The target is an OmpR/PhoB-type domain-containing protein.

Target sequence: MLAAGCSTDNQTPKALNFVYSKALVNDIKKLVTAEVRHFDACDTLANMACDFSTTEAVFIEVNAPETVNDSLELLKHIRTINQAACIYILVTHNKSFNGIHHYLAGADHCIKLPVDPQEKQALLLRTFAESHWATTTHLTLDRTRLLLCSASQKIEISYTEMIIIDALIQAPQHVLSQDSIAKTLDPNIVFYDPRALEKTISRLRTKIKKAYHLELIFSVRTFGYRLRRGTIAQ

Starting minibinder sequence: MSEEEREKGRRHAEILVLDDYPPDDEEAREILEELMEDPEFQAVLRALMEAQRTGDVDAQIDKGRRLERLFEERLRERENS

Modelled complex:
Amino acid sequence: MLAAGCSTDNQTPKALNFVYSKALVNDIKKLVTAEVRHFDACDTLANMACDFSTTEAVFIEVNAPETVNDSLELLKHIRTINQAACIYILVTHNKSFNGIHHYLAGADHCIKLPVDPQEKQALLLRTFAESHWATTTHLTLDRTRLLLCSASQKIEISYTEMIIIDALIQAPQHVLSQDSIAKTLDPNIVFYDPRALEKTISRLRTKIKKAYHLELIFSVRTFGYRLRRGTIAQ
Amino acid sequence: MSEEEREKGRRHAEILVLDDYPPDDEEAREILEELMEDPEFQAVLRALMEAQRTGDVDAQIDKGRRLERLFEERLRERENS
Repeated sequence: MLAAGCSTDNQTPKALNFVYSKALVNDIKKLVTAEVRHFDACDTLANMACDFSTTEAVFIEVNAPETVNDSLELLKHIRTINQAACIYILVTHNKSFNGIHHYLAGADHCIKLPVDPQEKQALLLRTFAESHWATTTHLTLDRTRLLLCSASQKIEISYTEMIIIDALIQAPQHVLSQDSIAKTLDPNIVFYDPRALEKTISRLRTKIKKAYHLELIFSVRTFGYRLRRGTIAQ
Repeated sequence: MSEEEREKGRRHAEILVLDDYPPDDEEAREILEELMEDPEFQAVLRALMEAQRTGDVDAQIDKGRRLERLFEERLRERENS
């Protein structure tokens, strides 16, 4: 019953696909040139015989509220082995969903897929194109000179901006709430102006995007911020 | 729970359970107000805030998911009444 080619391939695939539907598998295959190995999303971690350590990308479908916890456990497991892979959470149900827990567990992109096929394809393409898997850039944070440097140029950042970037670098999975960032900026803080912090980060994001043509810092809506994985060398 | 601690906790809960609801969804807000008086919800919320304070990411996820489930259960109970 098993296709011999699927189970006997000697090459390690660069991307893994944990989805429920064949249609979504095909959508993902159209976007990527790397070989994608498919797993049934119902597989237990103990039964998965795959090497996560060399995986570059992982796609995980959440097709019902009941599968959220399974997706989180898989994601956490992968992150105990592989901190570099780009992990996409693809939500295909129409109930409410927020990505906060998945980002905390180490996801890089959490998107709700629309039902319309052309809108879905456009969103998948945009998400893939923006990801650190599709677009590799290396920056260096110079904490002493207050610079954010690439191979070919450097930009000045403020002390506050350096502290924000450094806090995101040090955070588990590079995700911090607004409150956590504010406390890092002033450990004695009791009250802060969230609008001022938002403005500071917005200006920083704009400066980086103008210089390096990428999003280094992503908003986690209503919660806080996260850092583009694998971009800042230490 | 002090007034300051309660207000901060309410904001955490709103972020987790109301983010994907329209701001004028009165039923969702009523459910949250009821849950803020529920001892089980209060205990989970307090644990979440402690986990966030100590950087315990696994606990943050676990407690946050429990808050979401409590909200969904209460919503489901209203739909069945």

All structures and binding outcomes described here are computed predictions, not measurements.

## Trial 1: Q52S+E68D

The binder carrying Q52S+E68D is predicted to bind far less well than its parent, the starting design. In the parent, binder Q52 on helix 3 only grazes target S177, while E68 on helix 4 hydrogen-bonds to target N98 and H101. The variant cannot be placed reliably on the target. Aspartate keeps the charge of glutamate but is one methylene shorter, so it may fall short of those partners, although Q52S could also contribute. Neither replacement is kept.

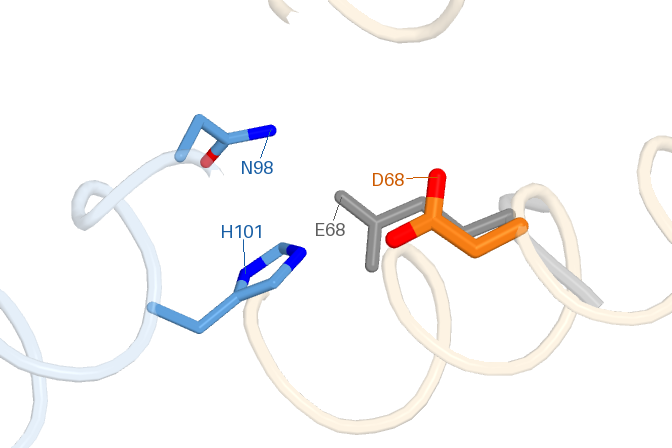
E68D beside target N98 and H101, with the old side chain in gray, the new one in orange and target residues in blue. Throughout, dashed lines are the polar contacts of just the one model drawn; the description keeps to bonds found in a majority of the models.

## Trial 2: I15V+I61N+R69Y

With I15V+I61N+R69Y in place, predicted binding falls far below that of the parent. Binder I15 on helix 1 originally rests against target T222, I61 on helix 4 lies against target H101, L104 and A105, and binder R69 just reaches target N69. No dependable bound arrangement emerges for the variant. I61N is a plausible cause because it puts a polar amide on a largely nonpolar patch, but its effect is not isolated. The parent is retained.

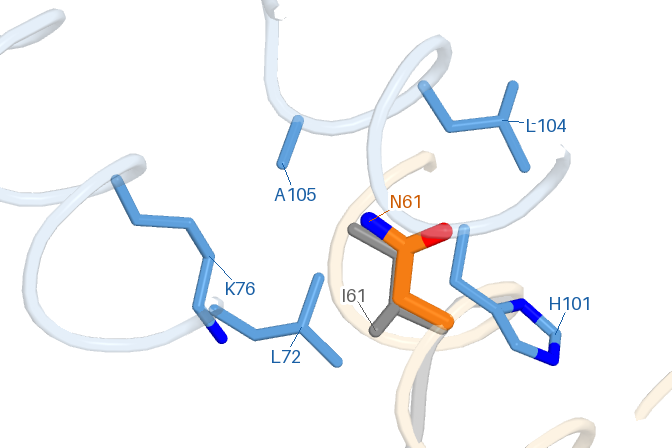
I61N overlaid on the parent's pose, with target L72, K76, H101, L104 and A105.

## Trial 3: R65A

R65A is expected to weaken binding severely. Binder R65, on helix 4, lies along target V68, L72 and H101 and hydrogen-bonds to target N69. Arginine suits this mixed surface by combining a long aliphatic stem with a polar tip. Alanine offers neither the reach nor the donor group, which probably explains why this replacement alone leaves the binder without a well-defined position on the target. R65 stays.

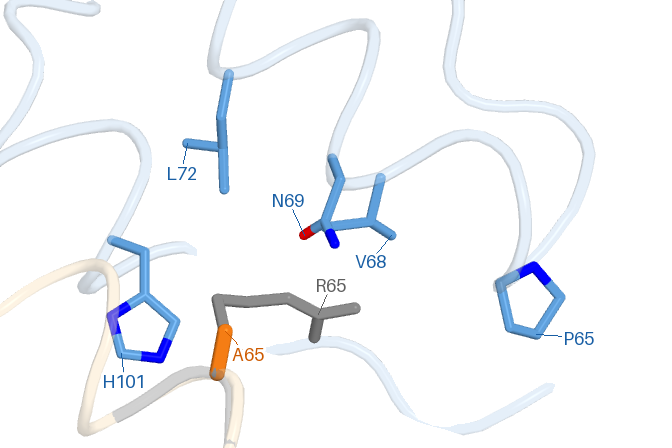
R65A overlaid on the parent's pose, with target P65, V68, N69, L72 and H101.

## Trial 4: D19S

Here D19S raises predicted binding by a large margin. Binder D19, in the loop after helix 1, both touches and hydrogen-bonds to target T222. Serine keeps the contact without the hydrogen bond, and nearby binder L16 gains a nonpolar contact with target I100. A small, neutral side chain may let the loop settle more comfortably and avoid the cost of stripping water from a carboxylate. The D19S variant becomes the parent.

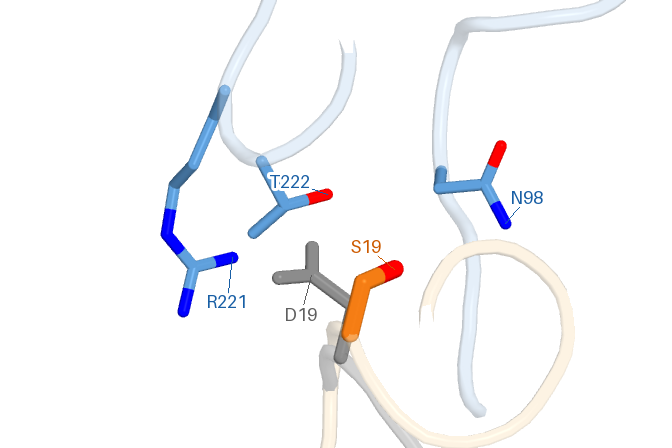
D19S with target N98, R221 and T222.

## Trial 5: I15D+D20W+R69T

The predicted verdict on I15D+D20W+R69T is much weaker binding. In the parent, binder loop residue D20 contacts target S96 and F97, hydrogen-bonds to the F97 backbone and forms a salt bridge with target K112. Tryptophan still touches S96 and F97 and makes backbone hydrogen bonds with S96, but loses the bond to F97 and the salt bridge. Binder position 15 moves from target F223 to T222, and T69 lacks the faint contact with target N69.

Elsewhere, binder K8 pairs with target D179, and S19 trades its contact with target T222 for a hydrogen bond to N98. Binder L16 loses its backbone bond to N98 and its contact with target I100. The new interactions seem not to compensate for the lost ones, though no single replacement can be blamed. All three are dropped.

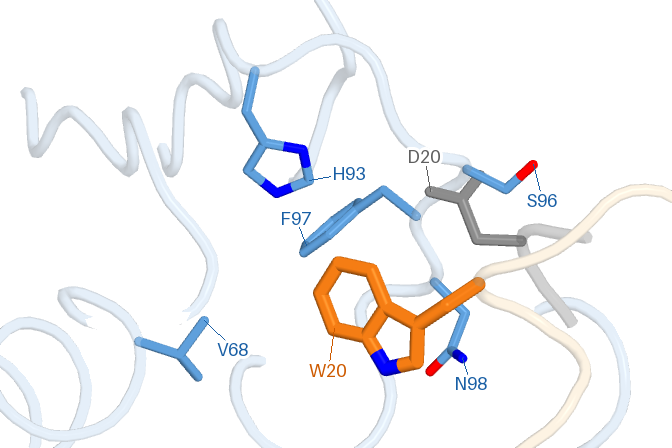
D20W, with the parent overlaid on the new pose, beside target V68, H93, S96, F97 and N98.

## Trial 6: K8Q+E37D+G55L

The binder carrying K8Q+E37D+G55L outperforms the parent in predicted binding. Binder G55, in the loop between helices 3 and 4, has no stable target contact, whereas leucine reaches target P172 and L176. K8Q removes a marginal contact between helix 1 and target D179, and position 37 on helix 2 stays off the interface.

Binder Q60 also gains contact with target L104, and I61 with target K76 and H101, while binder L16 and S19 lose their packing against H101 and T222, respectively. Covering nonpolar surface with leucine is the likeliest source of the gain, although G55L is not tested alone. All three replacements are carried forward.

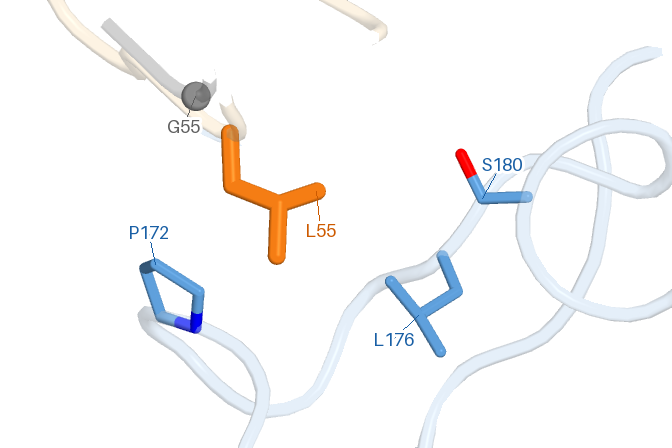
G55L with target P172, L176 and S180.

## Trial 7: L45A

With L45A in place, the binder is predicted to roughly match the parent. Neither leucine nor alanine at this helix 3 position makes lasting contact with the target, which is consistent with the neutral result. Binder L16 regains contact with target H101, without evident benefit. L45A is not adopted.

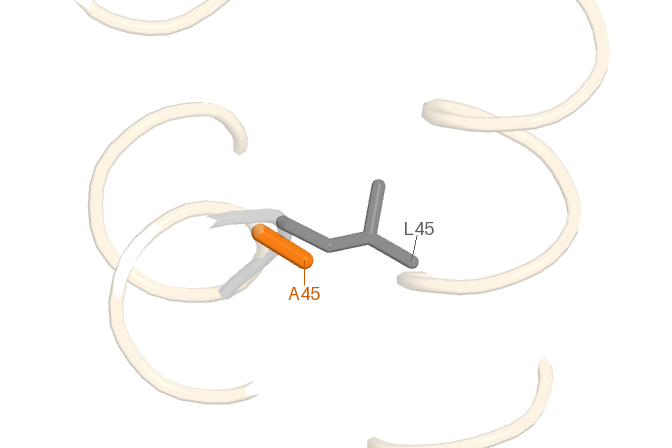
L45A, with no target residue near enough to be drawn.

## Trial 8: V57Y+I61Y

V57Y+I61Y is expected to weaken binding sharply. Both positions lie on binder helix 4, where V57 meets target L104 and P172, and I61 meets target K76, H101, L104 and A105. The variant has no reliable docked position. Tyrosine is much larger than either aliphatic residue, so rings on successive turns may prevent the helix from seating against the target. Their separate effects are unknown, and the parent stands.

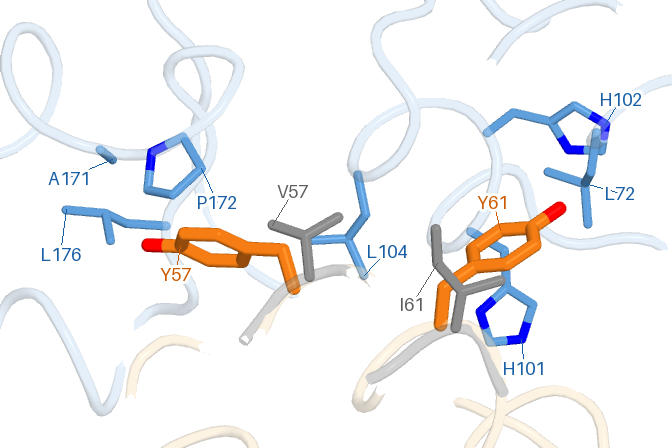
V57Y+I61Y overlaid on the parent's pose, with target L72, H101, H102, L104, A171, P172 and L176.

## Trial 9: E4N+V57F

Here E4N+V57F greatly lowers predicted binding. In the parent, binder E4 on helix 1 touches target F191, and V57 sits against target L104 and P172. The variant's placement is too uncertain to assign new contacts. Phenylalanine lacks the hydroxyl of tyrosine yet accompanies a similar loss, suggesting that aromatic bulk fits poorly at position 57. An effect of E4N cannot be excluded, and both replacements are discarded.

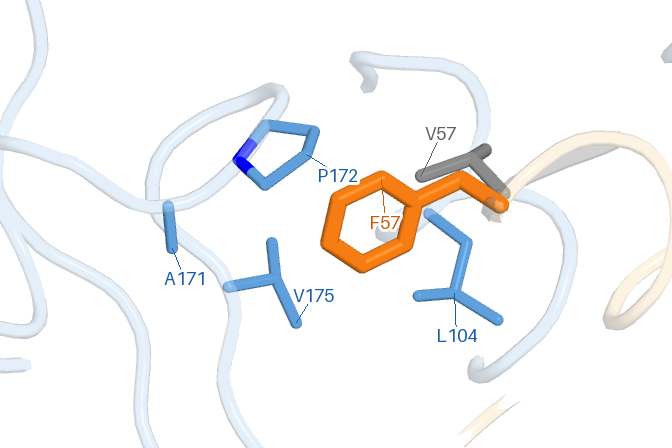
V57F overlaid on the parent's pose, with target L104, A171, P172 and V175.

## Trial 10: E68S

For E68S, the computed verdict is weaker binding. The hydrogen bonds from binder E68 to target N98 and H101 disappear, and serine finds no steady partner. The binder also shifts: L16 loses its backbone bond to N98, and D20 loses its bond to the target F97 backbone and its salt bridge with K112. The long glutamate side chain thus appears to help align neighboring parts of the interface, in keeping with the result for Q52S+E68D. E68 is retained.

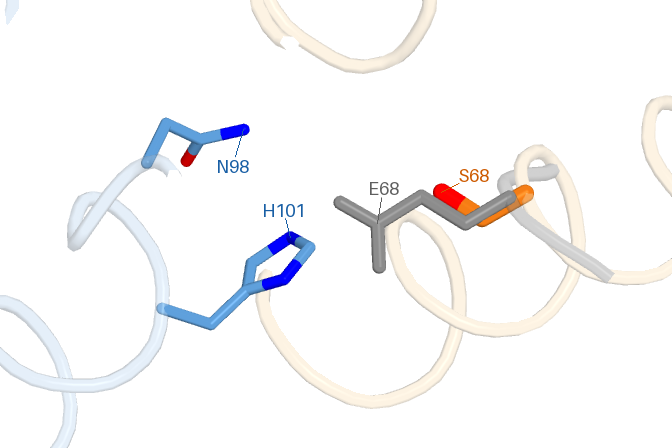
E68S with target N98 and H101.

## Trial 11: D58Y+G64Y

The binder carrying D58Y+G64Y is predicted to underperform the parent by a wide margin. Binder D58 and G64, both on helix 4, originally just brush target K76 and H101, respectively. The variant adopts a different pose, in which Y58 contacts and hydrogen-bonds to target T33, while Y64 lies against target R126 and A129 and hydrogen-bonds to E130. These contacts probably reflect displacement, with the original site unable to accommodate one or both rings. The parent is unchanged.

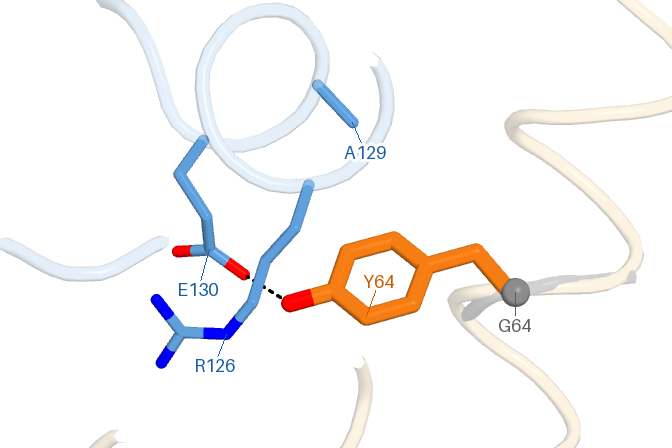
G64Y, with the parent overlaid on the new pose, beside target R126, A129 and E130.

## Trial 12: S19N+L55K

With S19N+L55K in place, modelled binding is weaker than the parent's. Binder S19 bonds through its backbone to target R221. Asparagine preserves that bond, adds hydrogen bonds to target R221 and T222 and touches N98, but neighboring binder D20 stops packing against target F97. At binder position 55, lysine keeps the contact with target P172 and loses L176.

The added hydrogen bonds therefore bring no net benefit in this combination. The cost may come from placing a charge at the nonpolar patch, from disturbing the loop around binder D20, or from both. Neither replacement is kept.

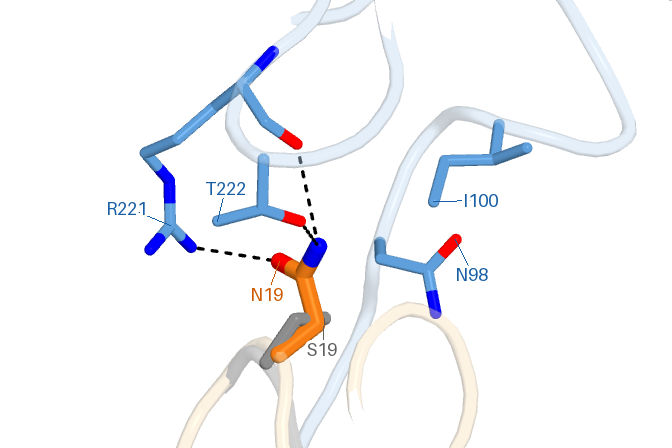
S19N with target N98, I100, R221 and T222.

## Trial 13: E4L+Y21H+L55Y

E4L+Y21H+L55Y is expected to reduce binding. Leucine at binder position 4 adds target V190 to the existing contact with F191, but Y21H removes a loop contact with target S96. Binder Y55 touches target P172 without reaching L176, and I61 loses target K76. Both lysine and tyrosine at position 55 give up L176, which suggests that leucine fits this patch better, though each comes with other replacements. The parent is kept.

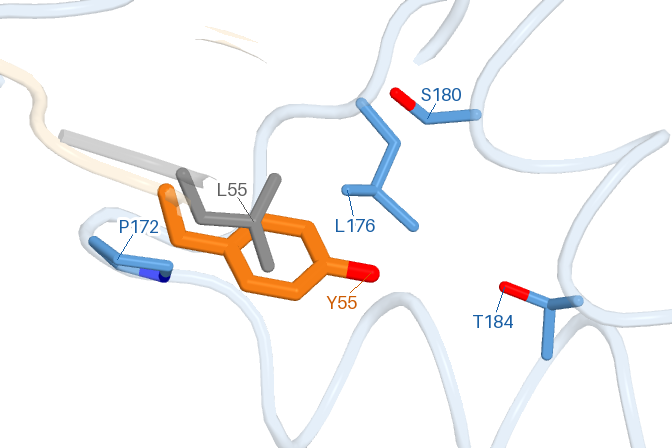
L55Y with target P172, L176, S180 and T184.

## Trial 14: I15W+Q60M+R65Q

Here I15W+Q60M+R65Q lowers computed binding drastically. In the parent, binder I15 rests on target T222 and F223, Q60 touches target L104, and R65 spans target V68, L72 and H101 while bonding to N69. No trustworthy complex is obtained for the variant. Glutamine is shorter than arginine and uncharged, so R65Q is a reasonable suspect given the effect of R65A. The bulk of W15 or the change at position 60 may also contribute. None is carried forward.

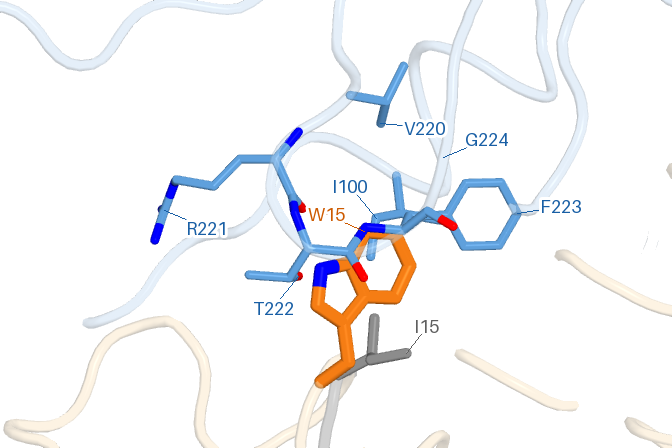
I15W overlaid on the parent's pose, with target I100, V220, R221, T222, F223 and G224.

## Trial 15: V17L+V57T

The predicted verdict on V17L+V57T is improved binding. Binder position 17, on helix 1, has no persistent target contact as either valine or leucine. Threonine at position 57 preserves the compact, branched shape of valine but only skims target L104 and P172. Binder S19 gains a hydrogen bond to target T222, while L16 loses contact with target I100. These changes do not clearly explain the gain, and neither replacement can be credited alone. Both are kept.

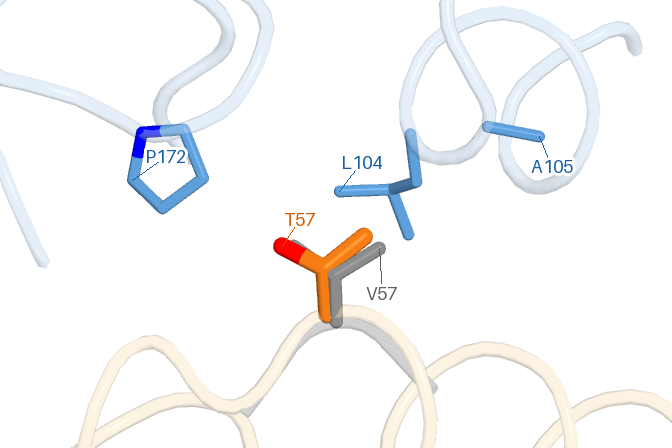
V57T with target L104, A105 and P172.

## Final design and target preferences

The best design overall carries K8Q+V17L+D19S+E37D+G55L+V57T. It is predicted to bind far better than the starting design, and its interface is modelled with confidence.

Final sequence: MSEEEREQGRRHAEILLLSDYPPDDEEAREILEELMDDPEFQAVLRALMEAQRTLDTDAQIDKGRRLERLFEERLRERENS

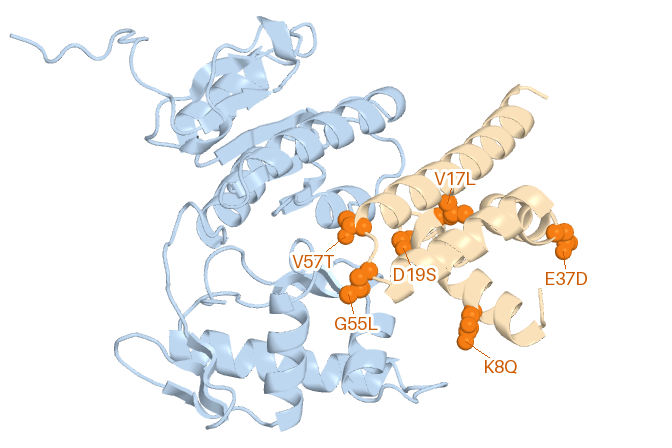
The final complex, with the target in pale blue, the binder in pale orange and side chains that differ from the start as orange spheres.

The predictions favor a binder whose helix 4 fits closely against the target helices bearing V68 to K76 and H101 to A105. The clearest evidence is for long, charged side chains at binder R65 and E68, which hydrogen-bond to target N69 and H101, since shortening either alone weakens predicted binding. Combined replacements point to an aliphatic I61, a compact residue at position 57, and leucine at position 55 to cover target P172 and L176. Binder Q60 and Q52 add contacts with target L104 and S177, respectively.

On helix 1 and the following loop, the predictions favor a small, neutral serine at position 19, next to target R221 and T222. Less directly, they support binder I15 against target T222 and F223, and an acidic D20 that bonds to the target F97 backbone and pairs with K112 and R221. Binder R11 forms a salt bridge with target D179, the L16 backbone bonds to target N98, and Y21 rests on target S96.

The replacements to avoid, as modelled, are shorter side chains at binder positions 65 and 68. With less certainty, the same applies to aromatic bulk at positions 57, 58, 61 and 64, asparagine at 61, lysine or tyrosine at 55, and loss of the carboxylate at 20.